Interviewer: The target is a pentapeptide repeat-containing protein from Gloeobacterales, with this sequence: MQQPLAFDVRAFAARFLAQPAPDRLRTLQQLGLSRYSLFLTQMALTPANIVVAARFLGNPDRVKFPDLRGVELAGLDLSGVNWIRGDLSSADLHHCKLIRADLLFVRFDRANLSGADLGGATLNETRWSGTLVDGCHFGTGHGLTAAQRYDLQARGGQFAKGDFANAQP

The starting design is a 74-residue minibinder: EPSLAERIVEYLIEMYREKGRGNISREEIEEVFDVIFNNEDEFSDEELDFIFELIKLILNGASDEEVEELLAKL

Predicted structure:
């Protein structure tokens, strides 16, 4: 269901982000956006997040790949999130839990994933240009190429010891 | 007539069967994503979830049995 055409979508997004999670979930269900509820119900009310939420709320029938550029989700537990082919460029994800997240084809260009936990995440075809990963836990790094693994480790990313079973410590 | 979602699934399965695990290119998967993006109104969330699960299985080297098990849910 679309919102009235006469209204400012950013004002709607600000009101949405001011609501508690159960009220947000109801709105998302009415708009057909339930697949994105894990993060939309937890997002803090910030100027950056108003812009992000407006992308979903303003065009709910056209949001098939999440556009999360510039989103501020630091410290949240988003384990199991499906962000396949999503754009997380410049996102603030530091100290997020993204355990077993589906991150195939995600862009993390210039994002902050410092201290985040990506254990068990699927990372095939991800992009990491300029990404802050100091203290980020990658678990086994499933889906990363050897070159990506080396580069992320050099930037302070951490891989589970089982990843190095055949390598000298 | 098969839906666009059904055509995508058939395309992915044929490519997987012809090329085998690990030989499906990034460009081929991006073509699927471009079709979805350019035809947003033609896909239910359930159809997209199924397509994404199939892509994940293919890219992660799932066995033929795992792929057939997913297809049986259709």
């Amino acid at each position: 269901m679309q919102q009235p055409l006469a209204f400012d979508v950013r004002a709607f997004a600000a009101r949405f982000l001011a609501q508690p999670a159960p009220d947000r979930l109801r709105t998302l269900q009415q708009l057909g956006l339930s697949r994105y509820s894990l993060f939309l119900t937890q997002m803090a009310l910030t100027p950056a997040n108003i812009v992000v939420a407006a992308r979903f709320l303003g065009n709910p029938d056209r949001v098939k790949f999440p556009d999360l550029r510039g989103v501020e989700l630091a410290g949240l537990d988003l384990s199991g999130v499906n962000w396949i082919r999503g754009d997380l460029s410049s996102a603030d994800l530091h100290h997020c839990k993204l355990i077993r997240a589906d991150l195939l084809f995600v862009r993390f260009d210039r994002a902050n994933l410092s201290g985040a936990d990506l254990g068990g995440a699927t990372l095939n075809e991800t992009r990491w240009s300029g990404t802050l990963v100091d203290g980020c836990h990658f678990g086994t790094g499933h889906g990363l190429t050897a070159a990506q693994r080396y580069d992320l480790q050099a930037r302070g990313g951490q891989f589970a010891k089982g990843d190095f079973a055949n390598a000298q410590p | 007539e098969p839906s666009l979602a059904e055509r995508i699934v058939e395309y992915l399965i044929e490519m997987y069967r012809e090329k085998g695990r690990g030989n499906i290119s990034r460009e081929e998967i991006e073509e699927v994503f471009d079709v979805i993006f350019n035809n947003e109104d033609e896909f239910s969330d359930e159809e997209l979830d199924f397509i994404f699960e199939l892509i994940k299985l293919i890219l992660n080297g799932a066995s033929d049995e795992e792929v057939e098990e997913l297809l049986a849910k259709l």

Designer: Every structure and every effect on binding here is a model's prediction, not a measurement.

Interviewer: What does F52Q do, in helix 3 of the binder?

Designer: F52 rests against the target's F65 and I84. The variant is predicted to bind better and becomes the baseline. Q52 keeps the I84 contact and hydrogen-bonds to target R35 and N82, while binder E40 and D45 gain polar contacts with target K64. Glutamine probably suits this partly polar spot by offering bonds that a phenyl ring cannot.

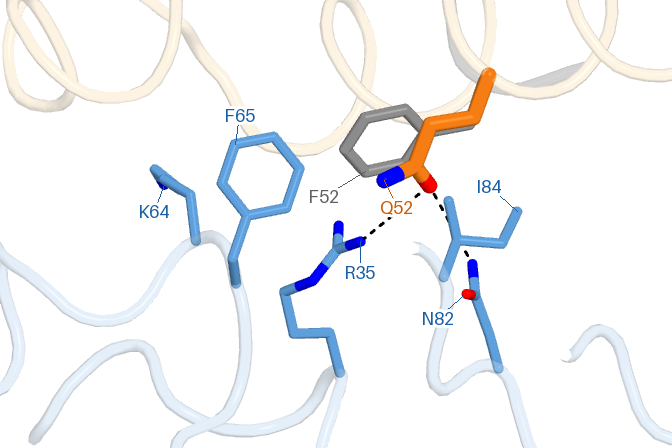
F52Q beside target R35, F65, N82 and I84, with the old side chain gray, the new one orange and target residues blue. Here and below, any dashes link polar atoms that lie close in one sampled model; the text follows the consensus of the predictions, so the two can differ.

Interviewer: What about D34E in helix 2, with E40M in the following loop?

Designer: D34 forms a salt bridge with target R85. E40 lies against target R62 and K64, pairing with the arginine and hydrogen-bonding to the lysine's backbone. The variant underperforms in silico. E34 keeps its salt bridge, whereas M40 touches target V63 and K64 without the polar bonds. That loss may contribute, but the substitutions' effects can't be separated.

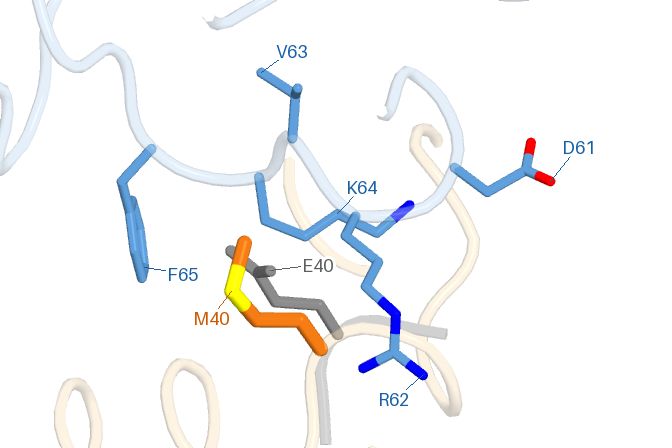
E40M beside target R62, V63 and K64.

Interviewer: And L48G with N60S, both in helix 3?

Designer: L48 sits against target K64 and F65, and N60 hydrogen-bonds to target N124 and H142. By the model, this variant is far less likely to bind, and it has no reliable placement on the target. Glycine removes a hydrophobic side chain and can loosen a helix, while serine has less reach than asparagine. Either could be responsible.

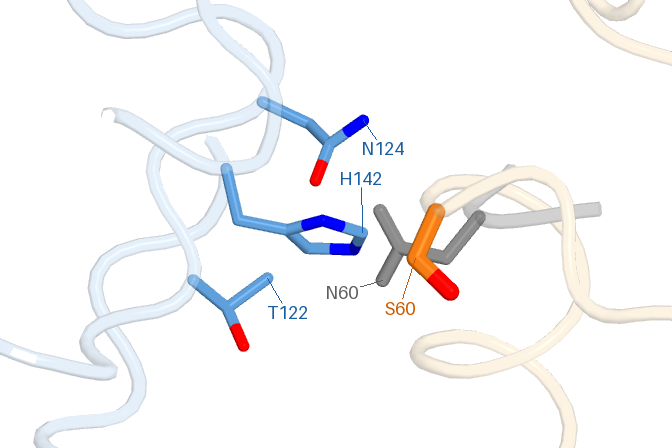
N60S with target T122, N124 and H142.

Interviewer: How does E30Y fare, in helix 2?

Designer: E30 leans on target F105. The predicted effect is negative. Tyrosine still touches F105, but binder R26 loses its contact with that ring, and binder N60 its hydrogen bond to target N124. The extra bulk may nudge the binder out of position.

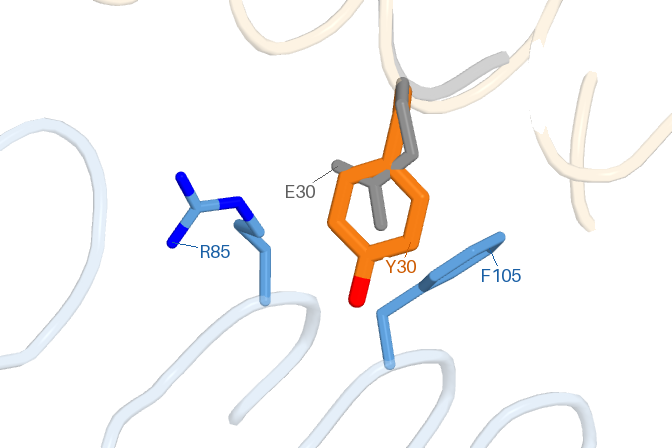
E30Y near target R85 and F105.

Interviewer: What happens with F43V, in the loop between helices 2 and 3?

Designer: F43 only grazes target K64. The variant outperforms the baseline in silico, so F43V is carried forward with F52Q. V43 hydrogen-bonds to K64 through its own backbone, which suggests that the smaller side chain lets the loop settle against the target.

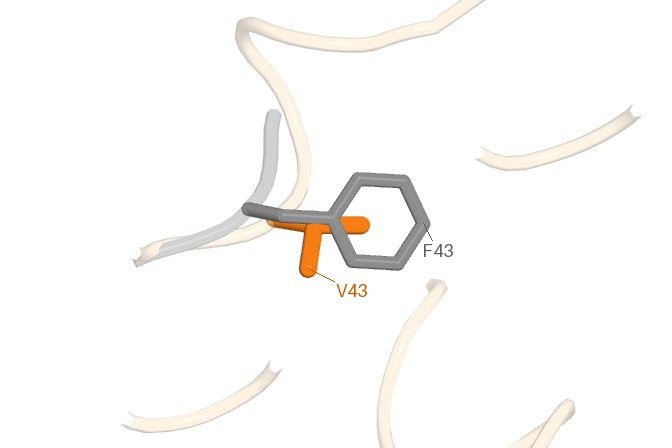
F43V in the binder's loop, with no target residue close enough to be drawn.

Interviewer: And E40V, in the same loop?

Designer: E40 contacts target R62 and K64 and bonds to the K64 backbone. Predicted binding is essentially unchanged, so the baseline keeps glutamate. Valine touches both residues without the hydrogen bond, and binder I36 gains a contact with K64. Apparently neither the negative charge nor that bond is essential.

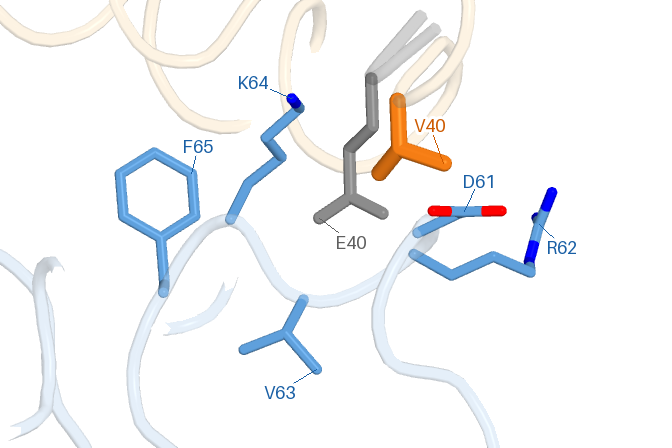
E40V alongside target R62, V63 and K64.

Interviewer: Suppose V43R in the loop is combined with L48H in helix 3?

Designer: V43 has its backbone bond to target K64, and L48 nestles against target K64 and F65. The pair is predicted to bind far worse, with no dependable complex to inspect. Arginine might be repelled by K64, and histidine might replace leucine's hydrophobic contact poorly, but neither is tested alone.

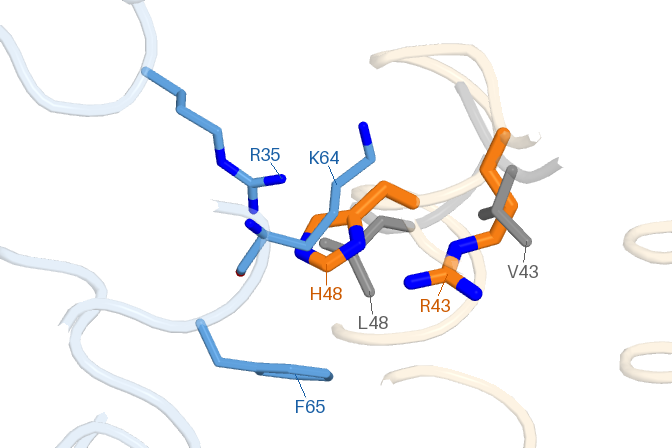
V43R and L48H laid onto the earlier design's pose, near target R35, K64 and F65.

Interviewer: What does F33D do, in helix 2?

Designer: F33 sits among target F65, I84, R85 and F105. The predicted effect is strongly negative, and the model cannot place the binder with confidence. Aspartate probably leaves this largely hydrophobic patch unfilled and brings a charge that is costly to bury, even near R85.

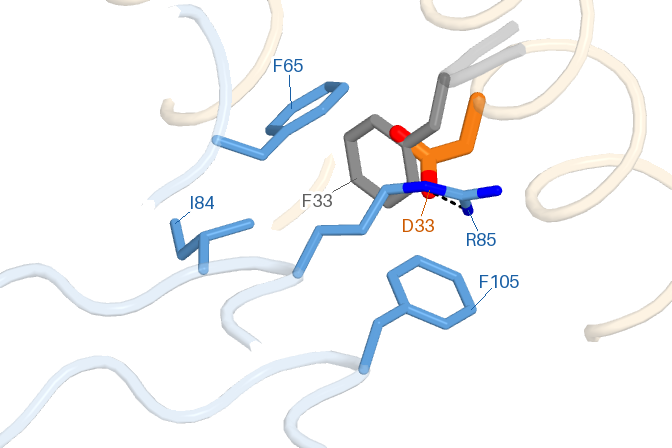
F33D among target F65, I84, R85 and F105.

Interviewer: Back in the loop, what about E40R?

Designer: E40 still lies along target R62 and K64, bonded to the latter's backbone. With arginine, binding is less likely by the model. R40 ends up near the target's likewise positive R35. Binder F37 gains a contact with K64, but it, F33 and I36 all lose touch with target F65. Since neutral valine is tolerated, repulsion from this basic surface is a plausible cause.

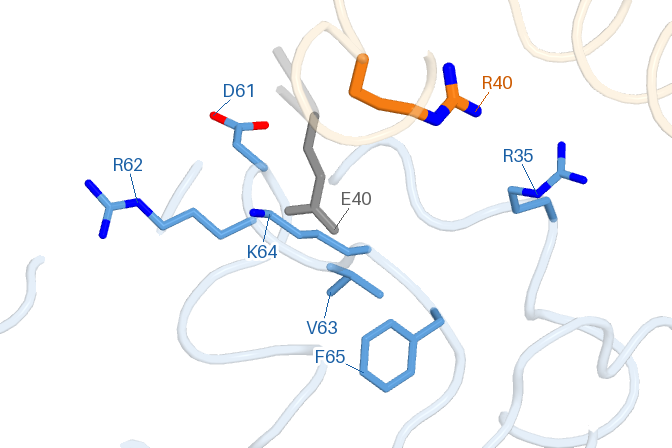
E40R with target R35, R62, K64 and F65.

Interviewer: And I55W, in helix 3?

Designer: I55 just brushes target L104. The variant underperforms by a wide margin in silico and yields no trustworthy bound arrangement. So light a contact doesn't explain that, though tryptophan may be too large for the space or may disturb the binder's own fold.

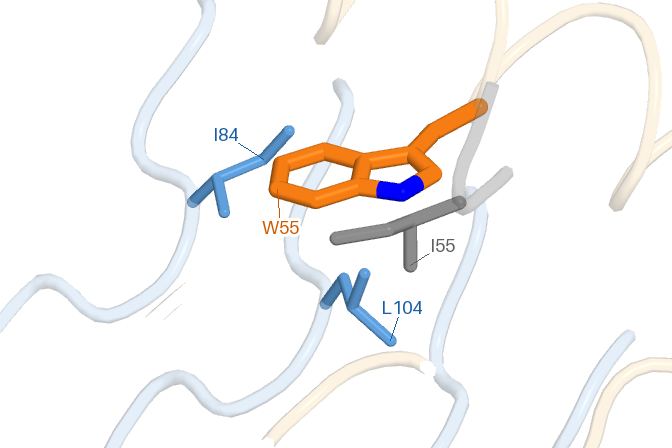
I55W near target I84 and L104.

Interviewer: What about its neighbour, with K56F?

Designer: K56 lies against target D102 and L104, forming a salt bridge with D102. Predicted binding is much worse, and the binder's position becomes uncertain. Lysine offers both a hydrocarbon stem for the leucine and a positive tip for the aspartate. Phenylalanine probably leaves that acid without a partner.

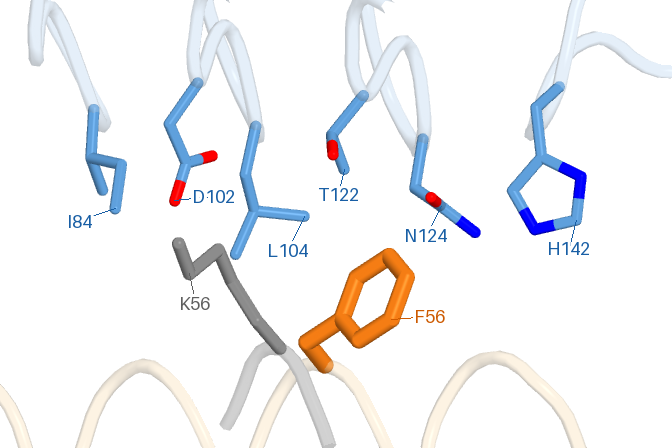
K56F beside target D102, L104 and N124.

Interviewer: How does F33T come out, in helix 2?

Designer: The baseline's ring contacts target F65, I84, R85 and F105. Threonine makes binding far less likely, by the model. T33 still reaches F65, R85 and F105 but loses I84. Its backbone hydrogen-bonds to R85, which binder F37 now touches too. These gains seem unable to replace the broad surface of an aromatic ring.

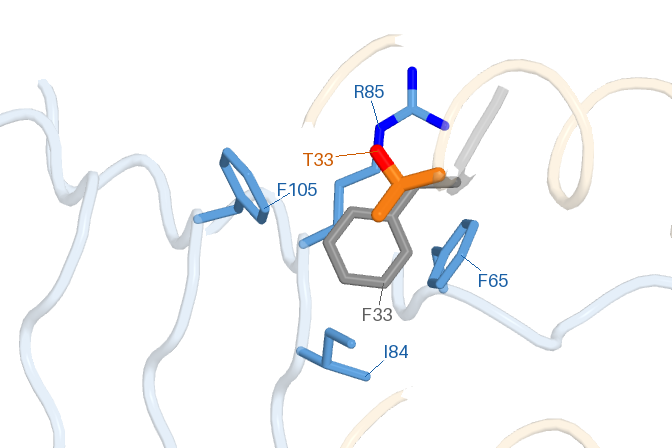
F33T with target F65, I84, R85 and F105.

Interviewer: And R26K in helix 2, with F50I in helix 3?

Designer: R26 touches target F105 and forms a salt bridge with target E125, while F50 has no consistent contact with the target. The variant is about level with the baseline in silico and isn't kept. K26 touches the same residues without the salt bridge, and I50 also makes no lasting contact. That bridge may therefore be dispensable.

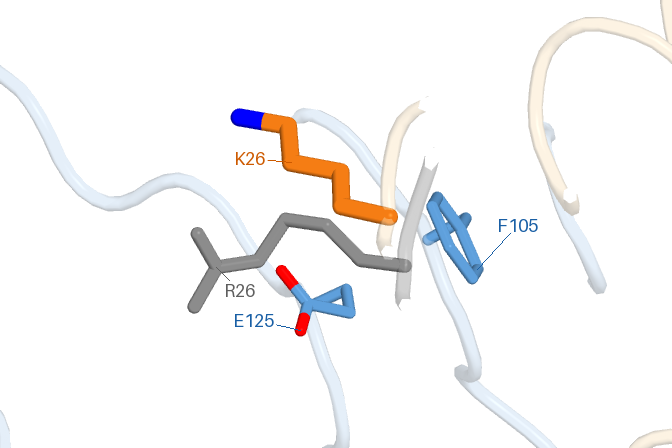
R26K next to target F105 and E125.

Interviewer: What comes of D34Y in helix 2, with V43Q in the loop?

Designer: D34 pairs with target R85, and the backbone of V43 bonds to target K64. Together the substitutions have a large negative predicted effect, and no convincing complex emerges. Tyrosine cannot form the salt bridge, and glutamine may change the loop's shape, but the share of each is unknown.

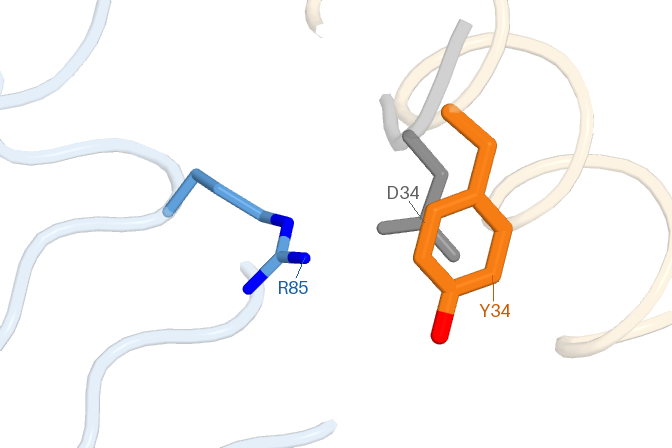
D34Y beside target R85.

Interviewer: What about F33R, in helix 2?

Designer: This again replaces the ring lying among target F65, I84, R85 and F105. The variant is predicted to bind far worse, and its contacts can't be read reliably. Arginine would put a positive charge beside R85. With aspartate and threonine also faring badly, the likely common cause is the loss of a large hydrophobic group.

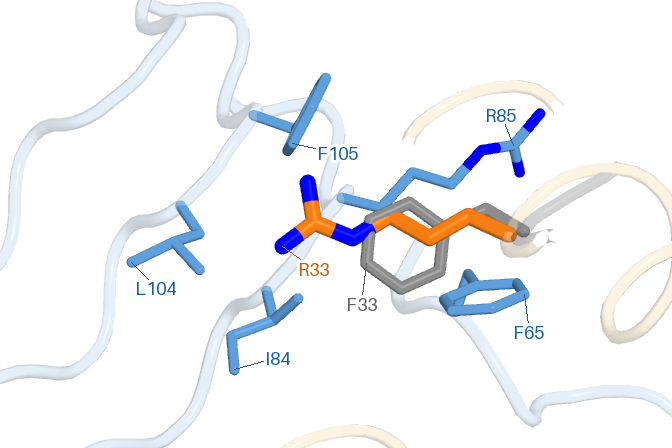
F33R laid onto the earlier design's pose, among target F65, I84, R85 and F105.

Interviewer: And F37E in helix 2, with E40Q in the loop?

Designer: F37 rests on target F65, while E40 touches target R62 and K64 and bonds to the K64 backbone. The predicted effect is positive, and both substitutions enter the baseline. E37 keeps the F65 contact and adds a salt bridge to target R85. Q40 retains the glutamate's contacts and also bonds to the backbone of target V63, plausibly because an amide can donate hydrogen bonds as well as accept them. Either substitution, or both, could supply the gain.

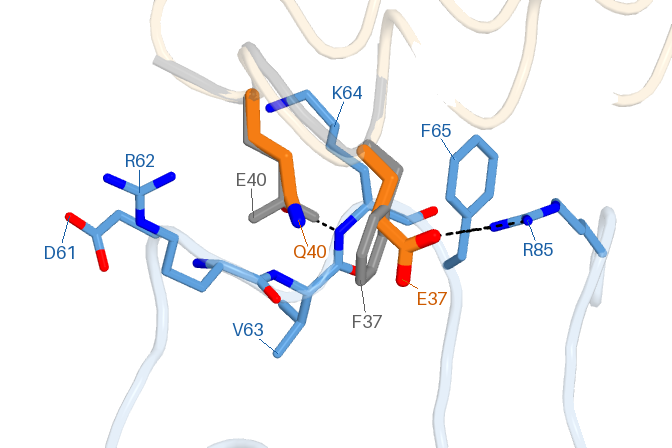
F37E and E40Q with target R62, V63, K64, F65 and R85.

Interviewer: What does L48K do, in helix 3?

Designer: L48 is tucked against target K64 and F65. The variant underperforms heavily in silico, and the model finds no clear way to seat it. Lysine probably weakens the hydrophobic contact and adds positive charge next to K64. The loss of leucine could also account for the earlier glycine and histidine variants, though their partner substitutions may matter too.

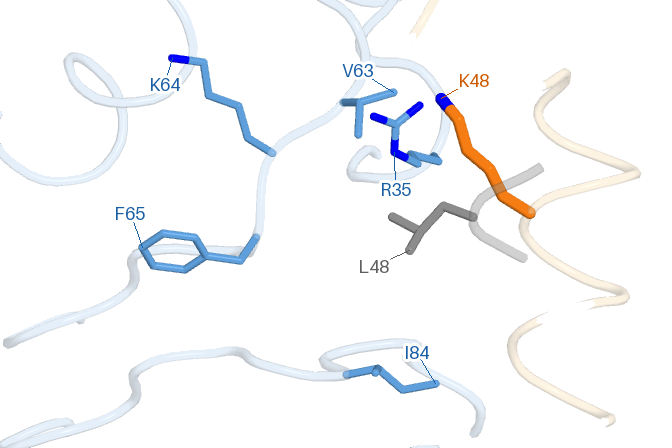
L48K near target R35, K64 and F65.

Interviewer: Which design is best overall?

Designer: The one carrying F37E, E40Q, F43V and F52Q. It is predicted to bind far better than the start, and its interface is modelled with confidence. Its sequence is: EPSLAERIVEYLIEMYREKGRGNISREEIEEVFDVIENNQDEVSDEELDFIQELIKLILNGASDEEVEELLAKL

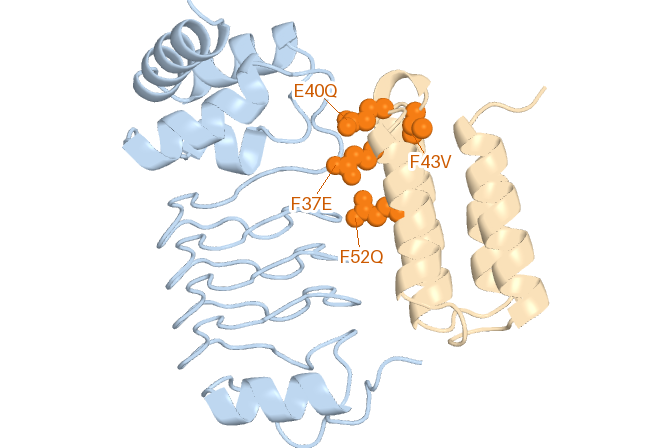
The whole final complex, with the target pale blue, the binder pale orange and the side chains that differ from the start as orange spheres.

Interviewer: So what does this target want from a binder?

Designer: The predictions favor hydrophobic anchors surrounded by well-matched polar groups. The clearest anchors are the binder's aromatic F33, on the target patch of F65, I84, R85 and F105, and its aliphatic L48, against target K64 and F65.

Around them, they favor acids facing the target's basic residues: binder E30, D34 and E37 pair with R85, D45 with K64, and D49 with R35, though the last two acids are never varied. Binder position 56 appears to need a positive charge for target D102. Amides suit the polar edges. In the final model, binder Q52 bonds to target N82 and D102, N60 to target N124 and H142, and Q40 to the target backbone at V63 and K64. At binder position 43, compact valine is preferred to phenylalanine.

On the binder, the predictions argue against small or charged replacements for F33, positive charge at 40 or 48, and bulky aromatics at 30, 55 or 56.